A proline, set between acidic residues in a single loop, marks the site examined here on an M10 family metallopeptidase C-terminal domain-containing protein from Synechococcus sp. The binder is a nanobody. All structures and outcomes are computed predictions, and none comes from an assay.

Target sequence: METVLSGGTGNDNFYLGSSGNRALGGDGNDVFNVGGEAGTNYLNGGAGVDQFWLVSGSKDLPAAKQFVMDFTPGEDKVGLRGYSFADLSFTQAGSDTLLTIASTAVGHFSNTSASALNNANNFAF

Starting nanobody: QVQLVESGGALVQPGGSLRLSCAASGFSSHKYSARWYRQAPGKEREWVAGMNSRGDYISYEDSVKGRFTISRDDARNTVYLQMNSLKPEDTAVYYCNVKSRFMYWGQGTQVTVSS

Computed backbone of the complex, before any changes:
Amino acid sequence: METVLSGGTGNDNFYLGSSGNRALGGDGNDVFNVGGEAGTNYLNGGAGVDQFWLVSGSKDLPAAKQFVMDFTPGEDKVGLRGYSFADLSFTQAGSDTLLTIASTAVGHFSNTSASALNNANNFAF
Amino acid sequence: QVQLVESGGALVQPGGSLRLSCAASGFSSHKYSARWYRQAPGKEREWVAGMNSRGDYISYEDSVKGRFTISRDDARNTVYLQMNSLKPEDTAVYYCNVKSRFMYWGQGTQVTVSS
């Protein structure tokens, strides 16, 4: 069974070290920190300017790609500690985009165009 | 609660123009990002254009760049897609999508470009 984590209103911090979680930021500017051993999680930023740290403080790639369900290009940020924009590859898969680093799938961005995501403005390092 | 109603789809000749509208209701504020998608018969849905909530980050699919323009009217709470120089390959059902706390989708409006 999946675990559902909800921040509601206000700025929330999520720490995701396991798999099968659904994290819902809600309103506010929320931060999602994915651990280096994390399996698959499903992340909804909600309203506001949200940060999806798919590679966080340990700088390890997650054990499985993370699903970012509602990324807003030019508003939300993808965090990739220890990497640079030049390390990233983007693959359009239907209406979705797959983000890879060194052939490792890190993120799946639902209903997000690769051309819209493929801009350094959408990332923090 | 939040409702999206698309309109403006029609049959037009190649080279023609259409303006699609997506009227959003049920929002407590106008802070939402907006997107247009399209799906042609037998094809996967594709992203066409998107705009962040501030309106200062706008992106277009390559085949529509220079021909289509996404815009919004905050007073009317409406998102538009101006489509110029229409081609037969633009024939599709066009869907509006907006995001605030949740993502919301309209029912779609048919655009047909045929001589």
């Amino acid at each position: 069974m999946e675990t559902v984590l909800s921040g509601g209103t206000g700025n929330d911090n999520f720490y995701l070290g396991s798999s099968g979680n659904r994290a819902l930021g809600g309103d506010g500017n929320d931060v999602f920190n994915v651990g280096g051993e994390a399996g698959t999680n499903y992340l909804n930023g909600g309203a506001g300017v949200d940060q999806f740290w798919l590679v966080s403080g340990s700088k390890d790639l997650p054990a499985a790609k993370q699903f970012v369900m509602d990324f807003t290009p030019g508003e939300d940020k993808v965090g990739l500690r220890g990497y640079s924009f030049a390390d990233l590859s983007f693959t359009q898969a239907g209406s979705d985009t797959l983000l890879t680093i060194a052939s490792t799938a890190v993120g799946h961005f639902s209903n997000t165009s690769a051309s819209a995501l493929n801009n350094a403005n959408n990332f923090a390092f | 609660q939040v409702q999206l109603v698309e309109s403006g789809g029609a049959l037009v000749q190649p080279g023609g123009s259409l303006r699609l509208s997506c009227a959003a209701s049920g929002f407590s504020s106008h802070k939402y990002s907006a997107r247009w998608y399209r799906q042609a018969p037998g094809k996967e849905r594709e992203w066409v254009a998107g705009m962040n909530s501030r309106g200062d980050y706008i992106s277009y699919e390559d085949s529509v760049k220079g021909r289509f323009t996404i815009s919004r009217d905050d007073a009317r709470n409406t998102v538009y897609l101006q489509m110029n120089s229409l081609k037969p390959e633009d024939t599709a059902v066009y869907y509006c999508n907006v995001k605030s706390r949740f993502m919301y989708w309209g029912q779609g409006t048919q655009v047909t470009v045929s001589s």

Numbering is sequential along each chain, with no antibody scheme applied. The proline is the target's Pro73, in the loop from Asp70 to Asp76. Neighbouring loops and a helical stretch around Ala116 complete the site. Each round edits the template, meaning the best design so far, and is judged against it. Edited residues always belong to the binder.

## Round 1: Asn52His

Asn52, in CDR2, hydrogen-bonds to the backbone of the target's Gly74. Provided Asn52His is present, the binder's hold is predicted to loosen greatly. No reliable binding pose emerges, perhaps because the ring cannot fit where the small amide does.

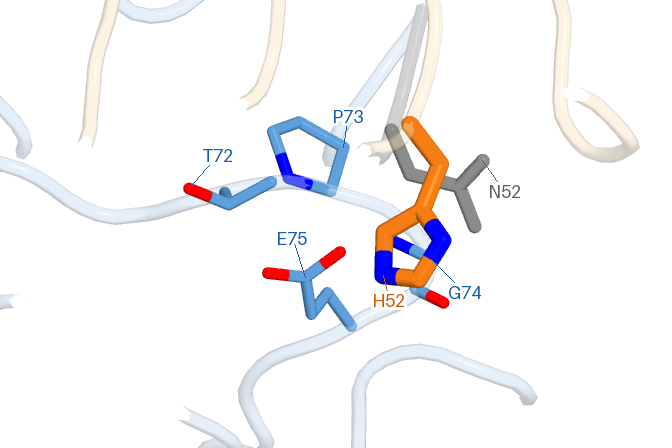
Asn52His is laid onto the template's pose beside Thr72 to Glu75, with the old side chain gray, the new one orange and target residues blue. Only one of the repeated predictions is pictured each time, with dashes for its possible hydrogen bonds; some don't hold up in repeat predictions, and the text doesn't count them.

## Round 2: Tyr57Asp/Ser100Tyr

Tyr57, in CDR2, rests against the target's Pro73, Gly74 and Asn119 and hydrogen-bonds to Asn122 and the Ala116 backbone. Ser100, in CDR3, bonds backbone to backbone with the target's Ala47. The variant is probably a far worse binder in the model, which cannot place it confidently. Losing the aromatic ring at 57 is a plausible cause, but the edits cannot be separated.

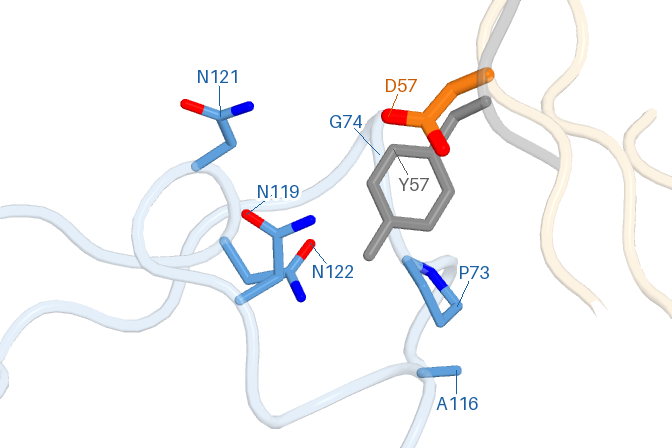
Tyr57Asp is shown near the target's Pro73, Gly74, Ala116 and Asn119.

## Round 3: Arg54Leu

Arg54, in CDR2, hydrogen-bonds to the target's Gly74 backbone. For the Arg54Leu variant, predicted affinity improves, and it becomes the template. Leucine only brushes the target's Glu75, and the binder's Arg35 loses its bond to the Asn111 backbone, so the contacts do not explain the gain.

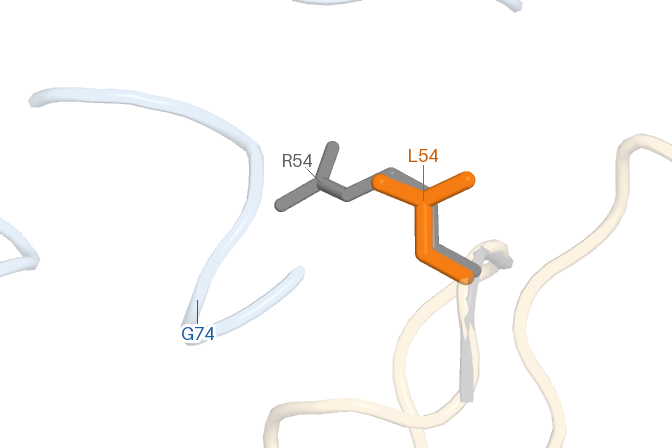
Arg54Leu is shown beside the target's Gly74.

## Round 4: Ser59Thr/Ser100Leu

Ser59, in CDR2, lies against the target's Ala116, while Ser100 makes its backbone bond to Ala47. With both edits, the modelled hold tightens, and the pair is carried forward. Both contacts persist. The binder's Arg35 regains its Asn111 bond, and its Ser33 loses one to Thr72. Threonine's extra methyl may suit the nonpolar alanine, though neither edit can claim the gain alone.

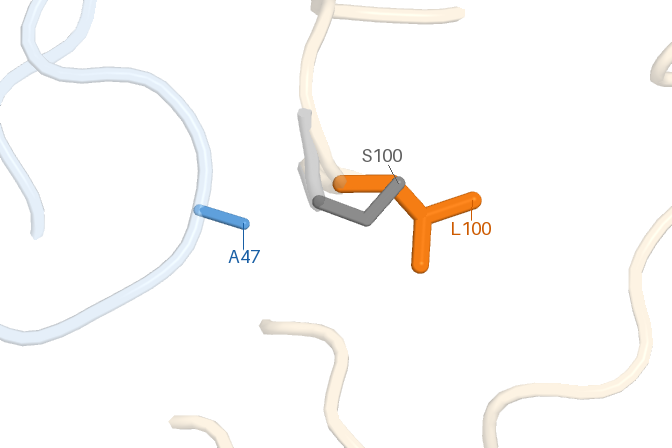
Ser100Leu is shown beside the target's Ala47.

## Round 5: Asn52Leu

Leucine is close in size to Asn52, which still bonds to the target's Gly74 backbone. The prediction marks Asn52Leu as a much weaker binder, with no dependable pose. Leucine's side chain cannot hydrogen-bond, which suggests that this position needs polarity as well as fit.

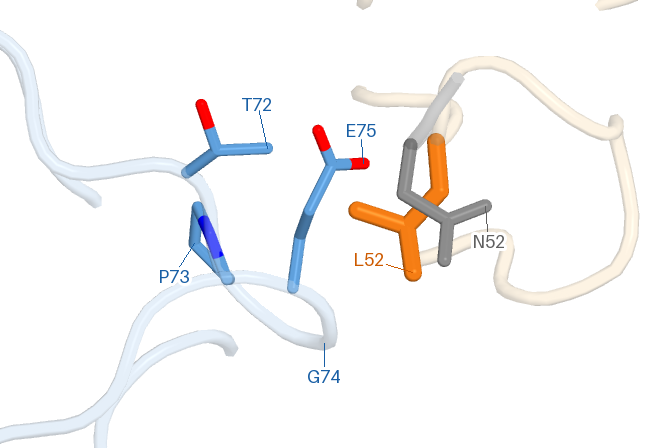
Asn52Leu is laid onto the template's pose beside the target's Thr72 to Glu75.

## Round 6: Ser33Met/Thr59Phe

Ser33, in CDR1, now just grazes the target's Thr72, and Thr59 sits against Ala116. For this variant, computed affinity declines. Met33 packs against Thr72, and Phe59 against Pro73 and Ala116, but the binder's Arg35 and Tyr57 lose their hydrogen bonds to the Phe71 backbone and Asn122, respectively. The added bulk may displace these neighbours.

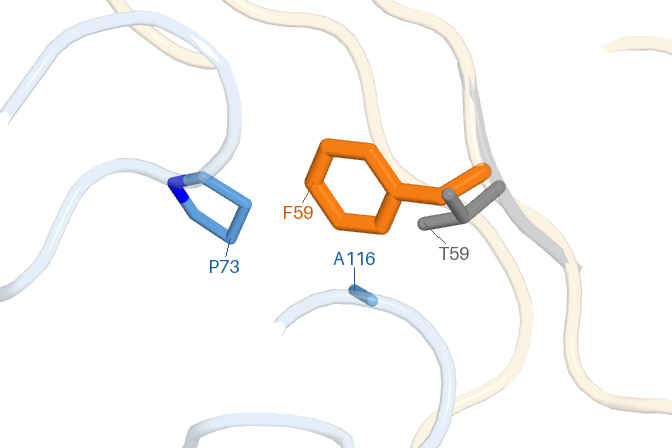
Thr59Phe is shown against the target's Pro73 and Ala116.

## Round 7: Ser53Thr/Ile58Leu

In CDR2, Ser53 hydrogen-bonds to the target's Glu75 through both backbone and side chain, while Ile58 has no lasting target contact. With these edits, the hold is expected to tighten, and both join the template. Thr53 keeps the Glu75 bonds, and Leu58 stays off the target.

Elsewhere, the binder's Arg45 gains a backbone bond to Ser95, and its Arg35 loses the Asn111 bond. Tyr57 gives up its Ala116 bond and now hydrogen-bonds to Asn119 instead of packing against it. The pair may reseat CDR2 slightly while preserving a hydroxyl for the glutamate.

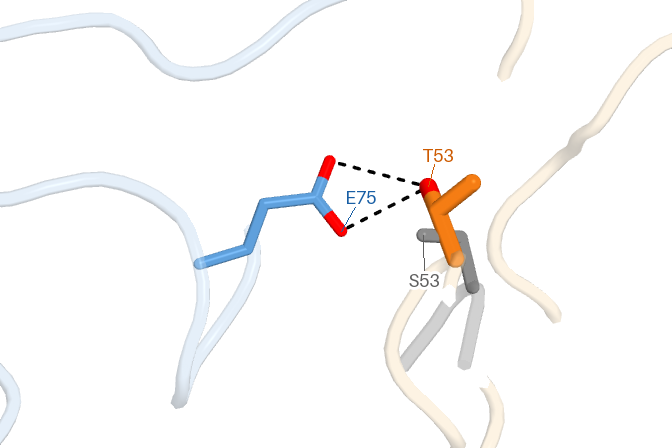
Ser53Thr is shown beside the target's Glu75.

## Round 8: Leu54Arg

This edit restores arginine where Leu54 brushes the target's Glu75. The variant is probably a worse binder, by the computation. Arginine also only skims Glu75, forming no salt bridge and failing to recover its Gly74 bond, and the binder's Glu44 leaves the target's Gly94. The result agrees with round 3, though the reason remains unclear.

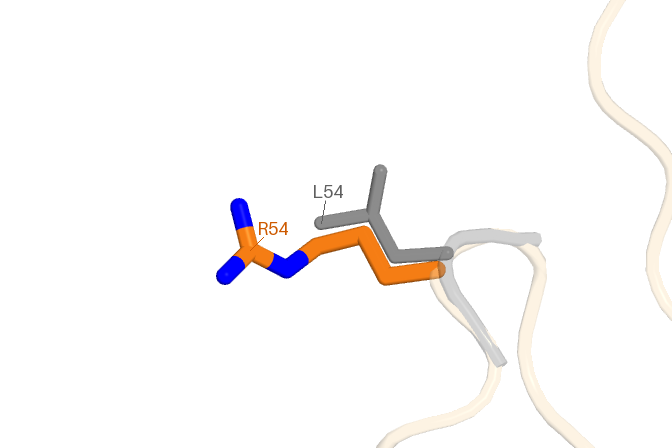
Leu54Arg is shown with no target residue close enough to draw.

## Round 9: Thr53Asp/Leu54Val

Thr53 hydrogen-bonds to the target's Glu75, which Leu54 touches lightly. For this variant, predicted affinity falls steeply. Asp53 keeps the backbone bond but loses the side-chain one and sets a negative charge beside the glutamate, while Val54 makes no steady contact. Repulsion is the likely cause, although valine may contribute.

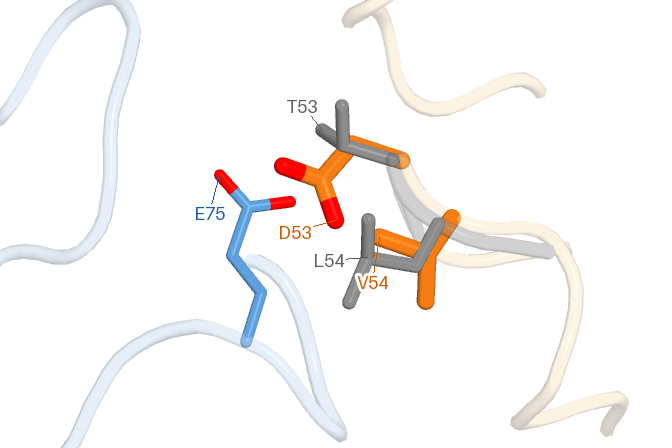
Thr53Asp/Leu54Val is shown beside the target's Glu75.

## Round 10: Tyr57Ser

Tyr57 covers the target's Pro73 and Gly74 and bonds to Asn119. With Tyr57Ser, the modelled hold loosens sharply. Serine reaches only Gly74. The binder's Asn52 also loses its Gly74 bond, and its Trp47 leaves Pro73 and Thr112. Aromatic rings pack well against proline, and this one probably also steadies its neighbours.

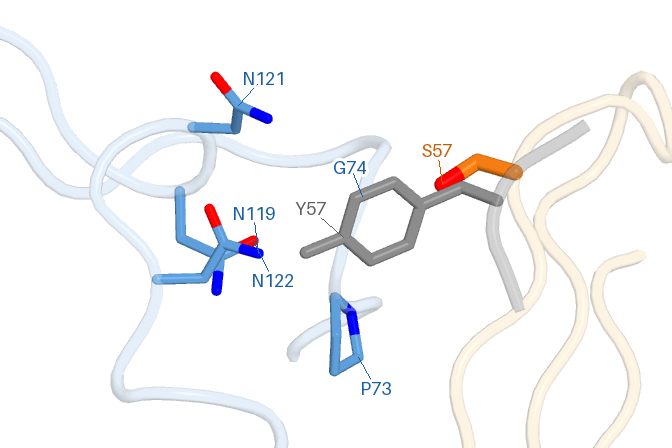
Tyr57Ser is shown near the target's Pro73, Gly74 and Asn119.

## Round 11: Tyr57Asn/Lys99Asp

Tyr57 lies over the proline, as before. Lys99, in CDR3, forms a salt bridge with the target's Asp76, packs against Asp70, and hydrogen-bonds to Thr72 and the backbones of Gly46 and Asp70. The variant is predicted to be a far poorer binder, and no trustworthy pose is found. Removing the ring or putting an acid into an acidic pocket could each account for this.

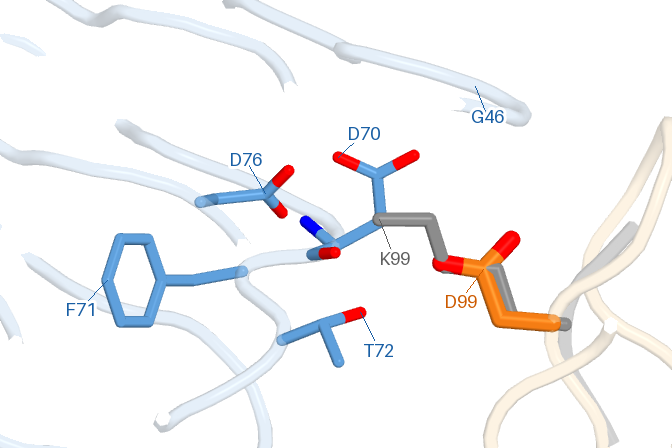
Lys99Asp is laid onto the template's pose among the target's Gly46, Asp70, Thr72 and Asp76.

## Round 12: Lys99Gln

Here Lys99, the partner of the target's Asp76, alone gives way to a neutral amide. For Lys99Gln, computed affinity drops heavily, and the pose becomes uncertain. Glutamine can donate hydrogen bonds but is shorter and uncharged, so the pocket appears to need lysine's charge, reach or both.

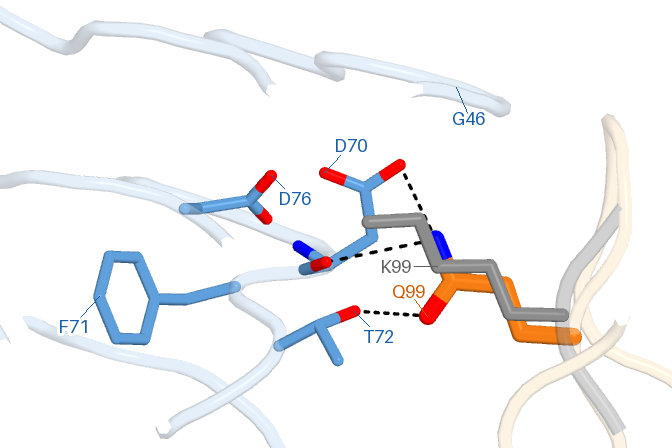
Lys99Gln is shown among the target's Gly46, Asp70, Thr72 and Asp76.

## Round 13: Asn52Lys/Thr59Met

Asn52 bonds to the target's Gly74 backbone, and Thr59 meets Ala116. With both replaced, the hold is expected to loosen greatly. The model settles on no clear pose. Earlier substitutions at 52 suggest that lysine could be enough to cause this, but methionine's share is unknown.

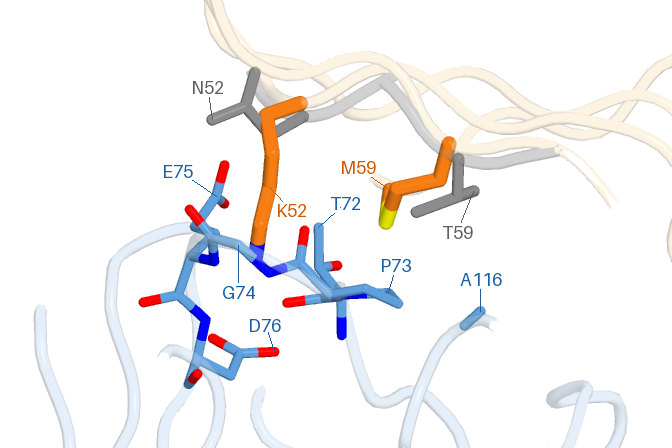
Asn52Lys/Thr59Met is laid onto the template's pose near the target's Thr72 to Asp76 and Ala116.

## Round 14: Arg35Asn/Leu100Val

Arg35, in CDR1, hydrogen-bonds to the target's Phe71 backbone, and Leu100 makes the backbone bond to Ala47. In the model, this is probably a much worse binder. Val100 keeps its bond, but Asn35 has no stable contact, and the binder's Trp47 leaves Pro73 and Thr112. Asparagine seems too short to replace arginine, though valine may share the cost.

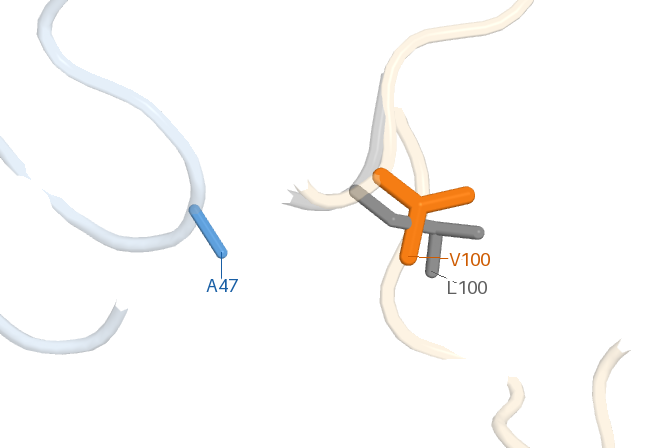
Leu100Val is shown beside the target's Ala47.

## Round 15: Thr59Ser/Leu100Ala

Thr59 packs against the target's Ala116, and Leu100 pairs with the Ala47 backbone. For this variant, predicted affinity declines severely. Ala100 keeps the bond, but Ser59 hardly reaches Ala116, and the binder's Trp47 again leaves Pro73 and Thr112. Trimming both side chains may leave the interface less well supported.

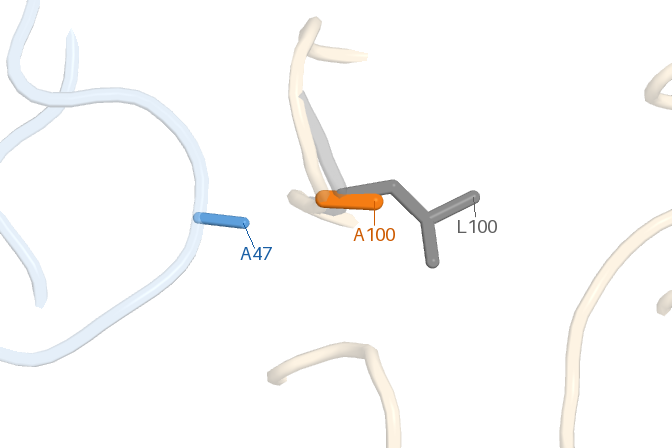
Leu100Ala is shown beside the target's Ala47.

## Round 16: Ser33Tyr/Leu100Asn

Ser33 lightly touches the target's Thr72, and Leu100 holds Ala47 through its backbone. With these edits, the computed hold weakens greatly, leaving no credible pose. Tyrosine may crowd the loop around Thr72, but its effect cannot be separated from asparagine's.

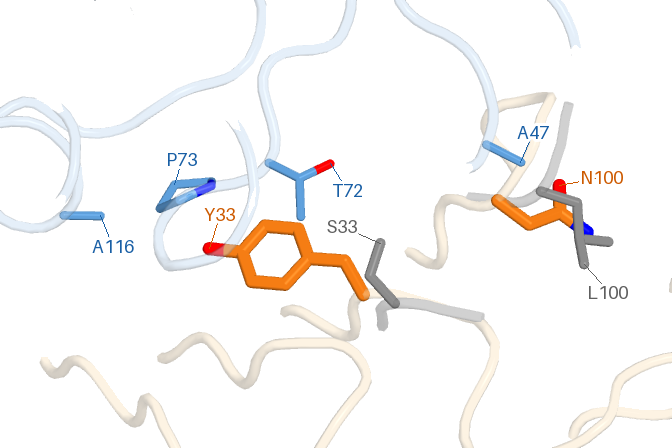
Ser33Tyr/Leu100Asn is shown near the target's Ala47, Thr72, Pro73 and Ala116.

## Round 17: Leu100Gln

Leu100, bonded through its backbone to the target's Ala47, is exchanged for a polar residue. The prediction marks Leu100Gln as probably a neutral change, and the template keeps leucine. The bond persists, and the binder's Trp105 gains contact with the target's Asn111. Position 100 therefore seems not to require a hydrophobic side chain.

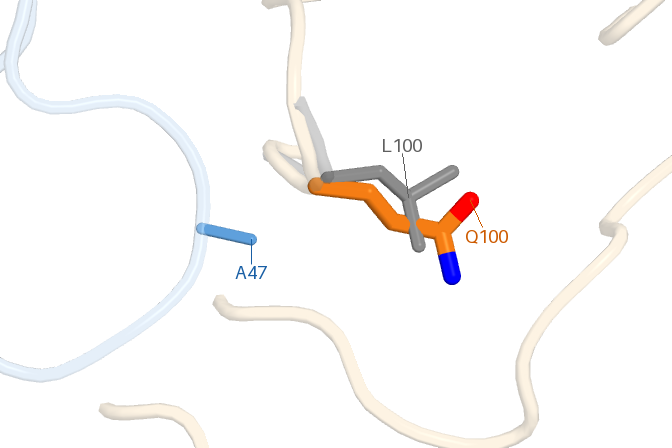
Leu100Gln is shown beside the target's Ala47.

## What the target asks of a binder

The best design is the round 7 template, carrying Ser53Thr/Arg54Leu/Ile58Leu/Ser59Thr/Ser100Leu. It is predicted to bind far better than the starting nanobody, with a confidently modelled interface.

Final nanobody: QVQLVESGGALVQPGGSLRLSCAASGFSSHKYSARWYRQAPGKEREWVAGMNTLGDYLTYEDSVKGRFTISRDDARNTVYLQMNSLKPEDTAVYYCNVKLRFMYWGQGTQVTVSS

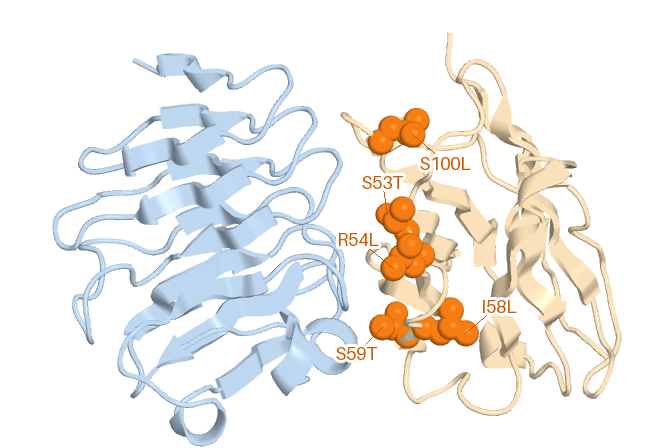
The final complex shows the target in pale blue, the binder in pale orange and the changed side chains as orange spheres.

The predictions favor a binder built around Lys99 in the acidic pocket at the target's Asp76, Tyr57 over Pro73, and the small amide of Asn52 at the Gly74 backbone. Every variant that replaces one of these fares far worse. The binder's Trp47 and Tyr37 against Pro73 and Asn111, respectively, and its Arg101 salt bridge to Asp27 extend the interface, though no edit tests them.

The predictions also favor leucine over arginine at 54 and accept leucine or glutamine at 100. On the weaker evidence of paired edits, they favor a small hydroxyl side chain at 53 for the target's Glu75, threonine at 59 against Ala116, and arginine at 35 to reach the Phe71 backbone. They argue against acids facing the acidic loop, bulky residues at 33 and 59, and added packing that costs established hydrogen bonds.